# Nanobody variants against a bacterial VRR-NUC domain-containing protein

The target is a bacterial VRR-NUC domain-containing protein.

Target sequence: MNLGEYQHCVCRKMGNTQAHCLGEYTLGEQGKQVRLTPKTGERGVAIVLDGCVLRDNQPKCDGLFLWQGNQRHAAVLVELKGAGDIPHAFEQLAYVKRHRAEYRQLVACLEEEARGRVEEKAVVVTNGLLPKPEQERLENHHGIRVMAVIHCEASSPIPEIRDYL

Starting nanobody, numbered sequentially along the chain: QVQLVESGGGMVQPGGSLRLSCAASGFTFRYSFMSWVRRAPGKGPEWVSTILSSGRYKDYADSVKGRFTISRDNAKNTLYLQMNSLKPEDTALYYCAKEWPYKAIEYDYWGQGTQVTVSS

Here is the predicted structure of the unmutated complex.
Amino acid sequence: MNLGEYQHCVCRKMGNTQAHCLGEYTLGEQGKQVRLTPKTGERGVAIVLDGCVLRDNQPKCDGLFLWQGNQRHAAVLVELKGAGDIPHAFEQLAYVKRHRAEYRQLVACLEEEARGRVEEKAVVVTNGLLPKPEQERLENHHGIRVMAVIHCEASSPIPEIRDYL
Amino acid sequence: QVQLVESGGGMVQPGGSLRLSCAASGFTFRYSFMSWVRRAPGKGPEWVSTILSSGRYKDYADSVKGRFTISRDNAKNTLYLQMNSLKPEDTALYYCAKEWPYKAIEYDYWGQGTQVTVSS
């Protein structure tokens, strides 16, 4: 998948220079990790946003997965959030989705390659928990679908989020 | 029922200060992105400033940077605009606006506005 000027922000199997890249399909920060591994016949990329695509002082998310499935395509924003500030994660996700031209450009790259509509979703990986009714309220107020709020500690297995798609 | 009620406008000389307030009700204020928008006589609406839901992130139009400060009190459901070093070109009707959740700098609710007049 060609991402133009942002190609250097894509995680690789080897030779990663971005601290957030813990593998070709794995993003991480401070002991929290998340993976979106494509199956045979699918394509996917893990992209570092914070510190690579997004460099100014405006609100940022940590990363982005672009996924091209058989009949469905998704952009999944990633926020790796320390203890308990989950509403702030939604604020950052919403700002990136609505206000970041860089995010729009990356989604457009997948739309062009897939020749179709891209589903725009998010995942929050955190030490906290969020009741479903509160998650639904935050989603509705921010106009973003959060496919999972995943509890992850440093010793946890790496969450695979493909199954939430 | 969503309501946004602005107050604190008035007449002031150049170089003066005013503090605008906006009382919000009928929605979850602490989750909303809020803006001040102004309309000068004979002109269309002009974005002034936006504050995100937590109050941690703020942005300003270039014409007001360094002079205006947006803030919010989520416990009181109130939005504020501190306006310092006011100029005649700041004369306008100032609206409190709630950002629409699907597109930046589009608003689903507006207040009635409060008039700010800067003149000798």

Every structure and outcome described here is a computational prediction, not a measurement.

## Step 1: A104Y

A104Y, in CDR3, makes a far poorer predicted binder than the starting design, our first incumbent. Binder Ala104 rests against Arg98 and His99 on a target helix. With tyrosine there, no reliable pose emerges, perhaps because the ring is hard to accommodate so close to the helix.

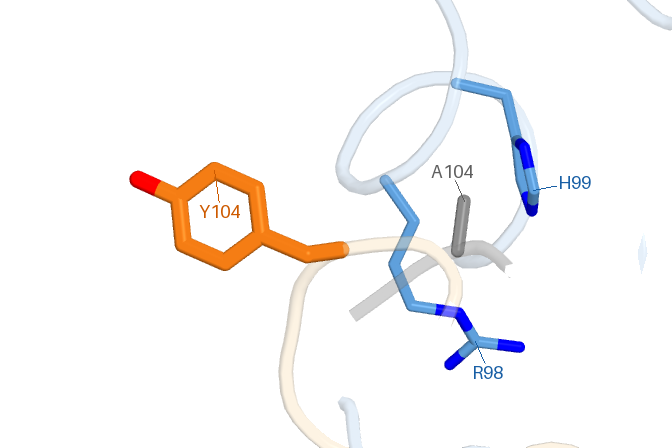
A104Y beside target Arg98 and His99, with the old side chain in gray, the new one in orange and target residues in blue. Each close-up shows one of several predicted models, with close polar atoms joined by dashes; only those that persist from model to model count as bonds in the text.

## Step 2: S53A

With S53A in CDR2, predicted binding is reduced. Binder Ser53 hydrogen-bonds to target Glu91 through both backbone and side chain. The variant's placement is uncertain, but losing the hydroxyl that partners this carboxylate is the likely cost.

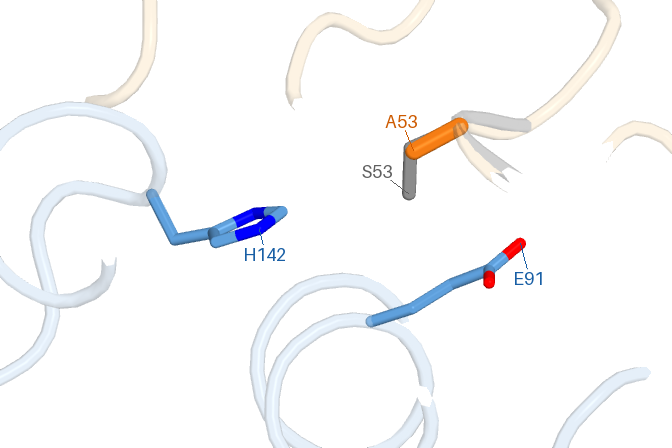
S53A with target Glu91 and His142.

## Step 3: A104G

The CDR3 change A104G underperforms in silico. Glycine lacks the methyl group that meets target Arg98 and His99, and the complex is no longer well defined. Lost packing or a more flexible loop could be responsible.

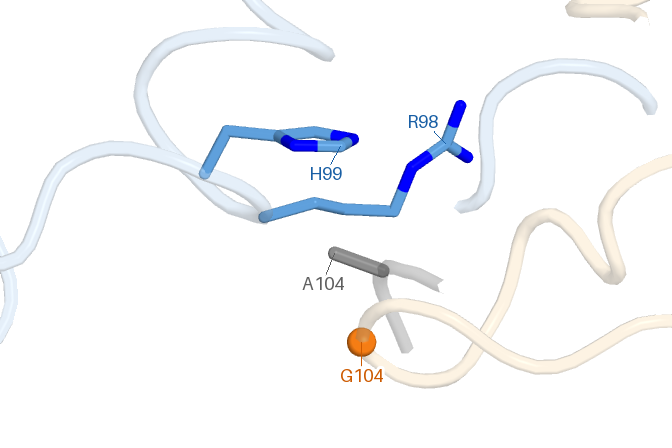
A104G laid onto the incumbent's pose, near target Arg98 and His99.

## Step 4: L52H

The modelled interface deteriorates sharply with L52H in CDR2. Binder Leu52 lies against target Glu91 and Tyr95, whereas the histidine variant cannot be placed with confidence. A flat, polar ring probably substitutes badly for branched hydrocarbon here.

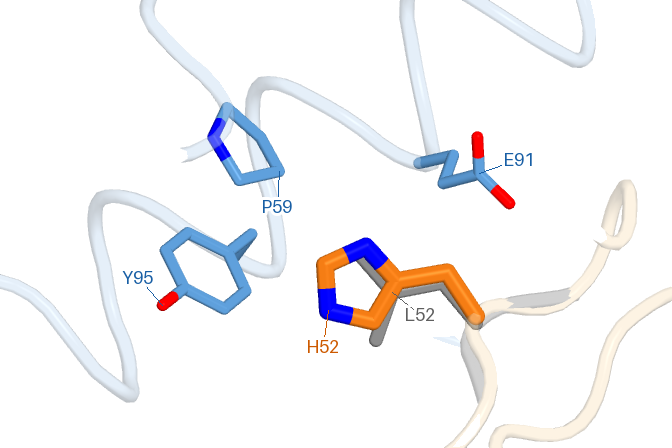
L52H laid onto the incumbent's pose, with target Pro59, Glu91 and Tyr95.

## Step 5: S54N

S54N, also in CDR2, greatly reduces predicted binding. Like its neighbour, binder Ser54 offers target Glu91 backbone and side-chain hydrogen bonds. Asparagine can donate hydrogen bonds too, yet it yields no dependable pose, suggesting that serine's short reach matters.

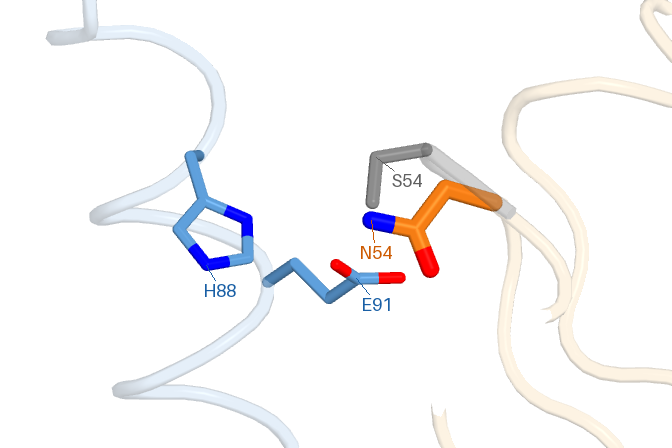
S54N alongside target His88 and Glu91.

## Step 6: R30Q

Predicted binding is essentially unchanged by R30Q in CDR1, so the incumbent stays. Binder Arg30 has no consistent partner in this design, and glutamine only grazes target Arg137. Little seems to be lost or gained.

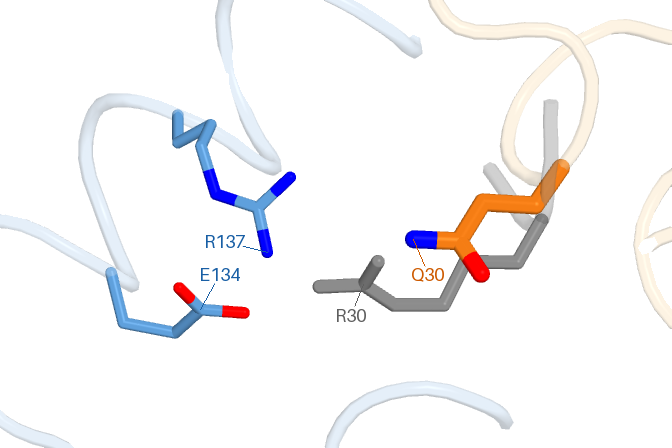
R30Q with target Glu134 and Arg137.

## Step 7: F33W

F33W in CDR1 gives a poorer predicted binder. Binder Phe33 covers target Glu91, Tyr95 and Arg98 along one face of a helix. The larger indole may fit this surface less well, though the variant's pose is too uncertain to show how.

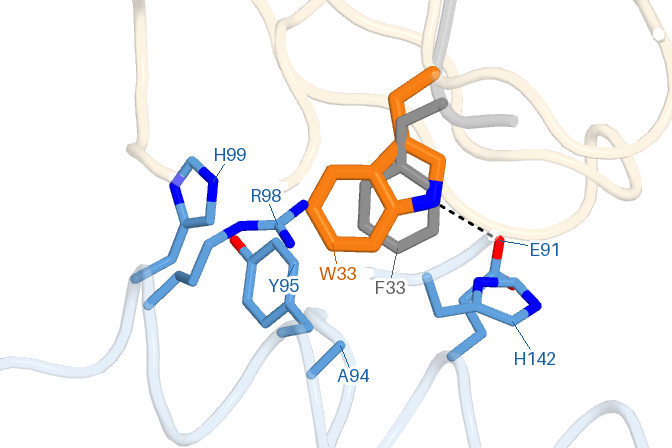
F33W among target Glu91, Ala94, Tyr95, Arg98, His99 and His142.

## Step 8: E99R

E99R in CDR3 underperforms severely in silico. Binder Glu99 forms a salt bridge with target Arg98 and a hydrogen bond with target His99. After the charge reversal, no convincing pose remains, plausibly because attraction to that arginine becomes repulsion.

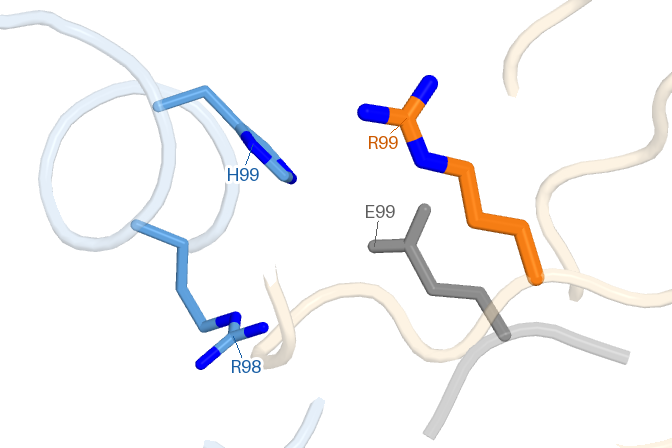
E99R near target Arg98 and His99.

## Step 9: G55Y

G55Y in CDR2 reduces predicted binding. Binder Gly55 only brushes target Glu91, and the variant has no settled placement, so contacts do not explain the result. The loop may need a backbone shape that glycine adopts more easily.

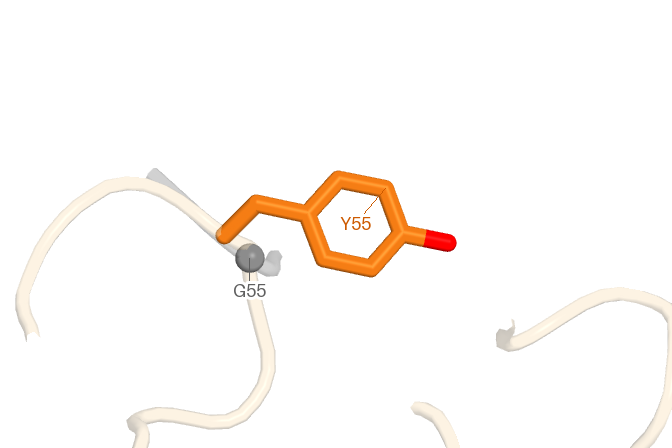
G55Y, with no target residue close enough to be drawn.

## Step 10: R56S

R56S in CDR2 makes a far better predicted binder and becomes the incumbent. Binder Arg56 forms a salt bridge with target Asp85, and both leans on and hydrogen-bonds to target His88. Serine trades these for a hydrogen bond to target Glu91, joining binder Ser53 and Ser54 around that acid.

Nearby, binder Tyr57 leaves target His88 and meets target Gln58. In CDR1, Tyr31 gains packing against target Glu134, and Thr28 switches to a backbone hydrogen bond with target His141. The short side chain may let the whole nanobody seat better, outweighing the lost salt bridge.

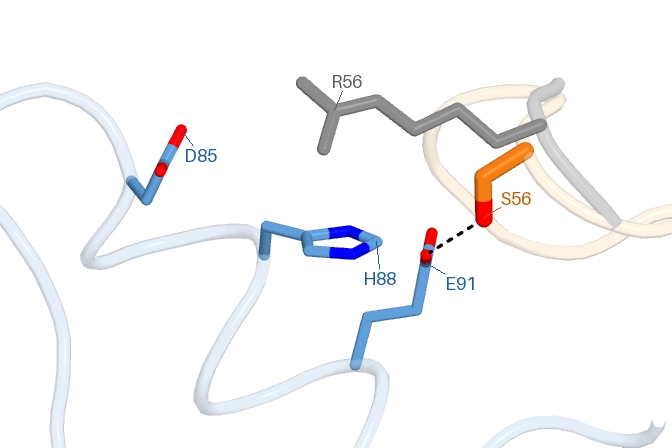
R56S with target Asp85, His88 and Glu91.

## Step 11: F33W

On the incumbent carrying Ser56, F33W makes the modelled interface deteriorate greatly. Binder Phe33 contacts target Glu91, Tyr95, Arg98 and His142. Tryptophan keeps all but His142, reaches target Ala94 and His99, and hydrogen-bonds to Glu91.

Elsewhere, however, the backbone hydrogen bonds from binder Ser54 to target Glu91 and from binder Thr28 to target His141 disappear, and binder Tyr31 parts from target Glu134. The bigger ring appears to gain local contacts at the expense of the wider fit.

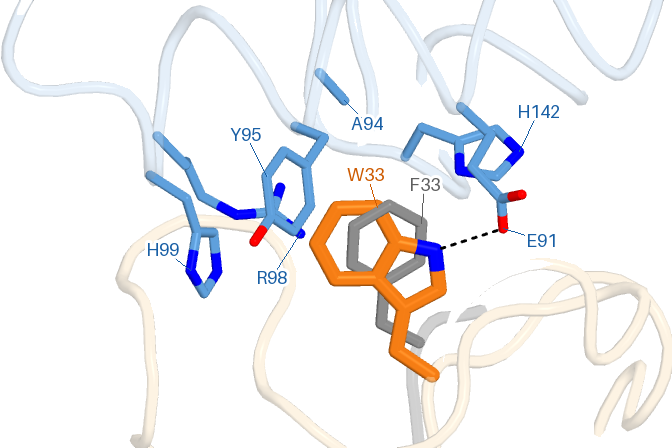
F33W in the Ser56 background, with target Glu91, Ala94, Tyr95, Arg98, His99 and His142.

## Step 12: W100S

W100S in CDR3 outperforms the incumbent in silico and is carried forward. Binder Trp100 makes only glancing contact with target Arg98, whereas Ser100 forms a backbone hydrogen bond to it. Binder Tyr102 loses its contact with target Gly143. Since the new bond involves backbone, the benefit may come from removing bulk and letting the loop settle.

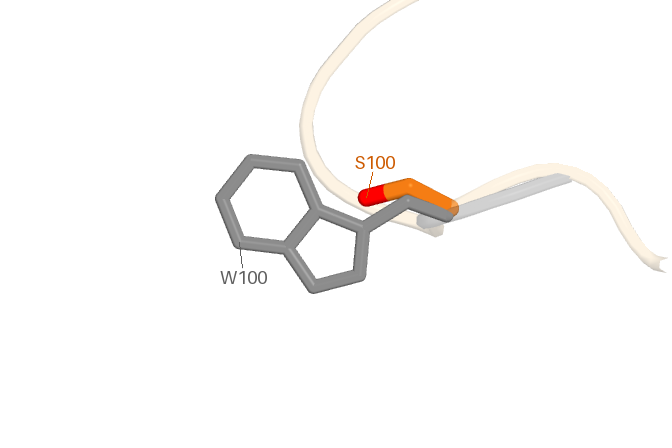
W100S, with no target residue close enough to be drawn.

## Step 13: A104Y

Made on the incumbent carrying R56S+W100S, A104Y reduces predicted binding. This time tyrosine sits against target Arg98 and His99, as alanine does, while binder Phe33 gains packing with target Ala94 and binder Glu99 with target His99.

The cost seems to fall on CDR1. Target Glu134 loses both its contact with binder Tyr31 and a salt bridge that binder Arg30 makes in this incumbent. Binder Thr28 also exchanges its backbone hydrogen bond to target His141 for a side-chain one. Bulk in one loop may thus shift another.

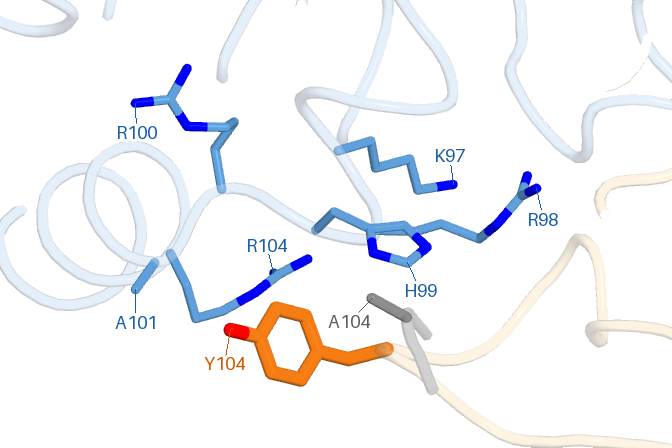
A104Y with the incumbent laid onto the variant's pose, showing target Lys97, Arg98, His99, Arg100, Ala101 and Arg104.

## Step 14: S56M

S56M in CDR2 yields a much poorer predicted binder. The hydrogen bond from binder Ser56 to target Glu91 gives way to a faint methionine contact with target His88. Binder Arg30 and Tyr31 again lose target Glu134, and binder Thr28 switches bonds as in step 13. Together, the arginine and methionine results suggest that this position favors a short hydrogen-bond donor over a long side chain.

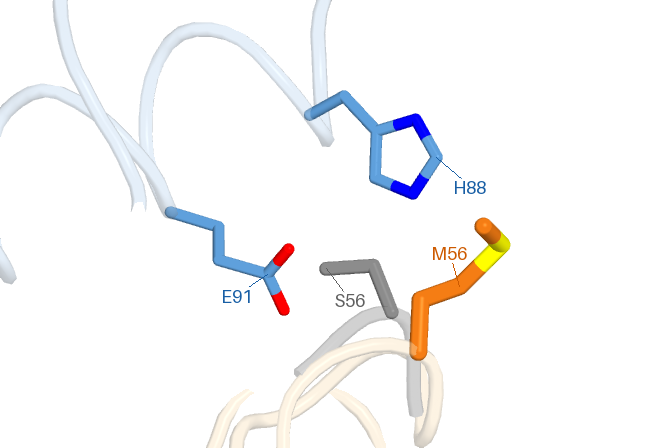
S56M beside target His88 and Glu91.

## Step 15: I105Y

Predicted binding is improved by I105Y in CDR3, and this variant becomes the incumbent. Binder Ile105 has no lasting contact with the target, while tyrosine lies against target His99. Its aromatic ring probably suits the imidazole, extending the interface without displacing other contacts.

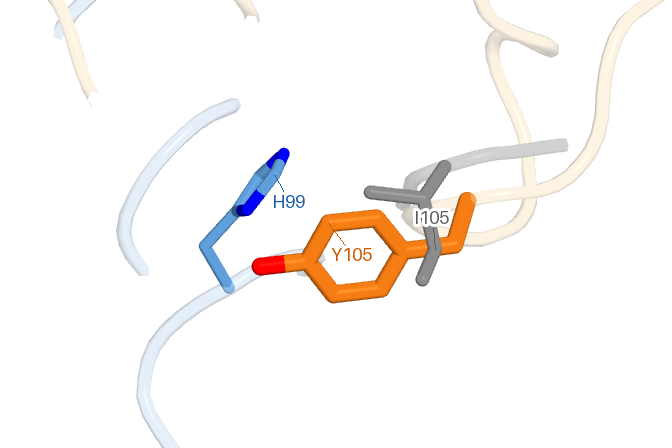
I105Y with target His99.

## Step 16: A104E

With A104E in CDR3, the modelled interface deteriorates sharply. Binder Ala104 touches target Arg98 and His99, but glutamate engages only His99, through packing and a hydrogen bond. No salt bridge to Arg98 forms.

Binder Tyr105 loses target His99, and binder Arg30 comes close to the like-charged target Arg137, although binder Tyr102 regains target Gly143. The glutamate may compete with Tyr105 for the histidine and shift the pose.

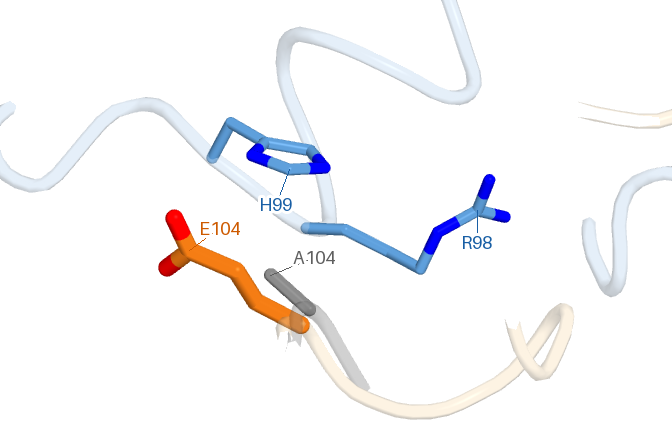
A104E next to target Arg98 and His99.

## The final design: R56S+W100S+I105Y

The best design in the series carries R56S+W100S+I105Y. It is a far better predicted binder than the start, and its interface is modelled with confidence.

Final sequence: QVQLVESGGGMVQPGGSLRLSCAASGFTFRYSFMSWVRRAPGKGPEWVSTILSSGSYKDYADSVKGRFTISRDNAKNTLYLQMNSLKPEDTALYYCAKESPYKAYEYDYWGQGTQVTVSS

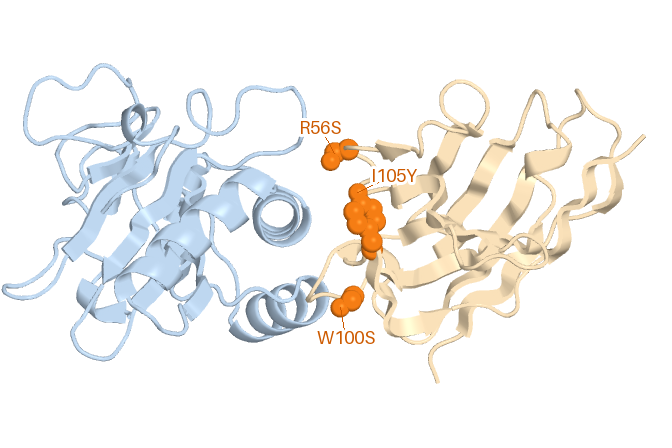
The whole final complex, with the target in pale blue, the binder in pale orange and the side chains changed by R56S+W100S+I105Y as orange spheres.

## What this target wants from a binder

Around target Glu91, the predictions favor short hydrogen-bond donors: serines at binder positions 53, 54 and 56, with glycine retained at 55. Beside them, binder Leu52 and Phe33 supply hydrophobic cover for the helix bearing target Tyr95, and binder Tyr57 extends to target Gln58 and Pro59.

At target Arg98 and His99, the favored CDR3 has an acid at 99, a small residue at 100, alanine at 104 and an aromatic ring at 105. Binder Ser100 and Pro101 add backbone hydrogen bonds to Arg98. In CDR1, Thr28 and Tyr31 engage the target stretch from Glu134 to His141, though neither is varied here.

The predictions disfavor a positive charge at binder position 99, long side chains at 56, histidine at 52, tryptophan at 33, alanine at 53, asparagine at 54 and tyrosine at 55. At 104, glycine, tyrosine and glutamate all fall short of alanine. Added bulk is favored where it reaches the target while leaving the other contacts in place.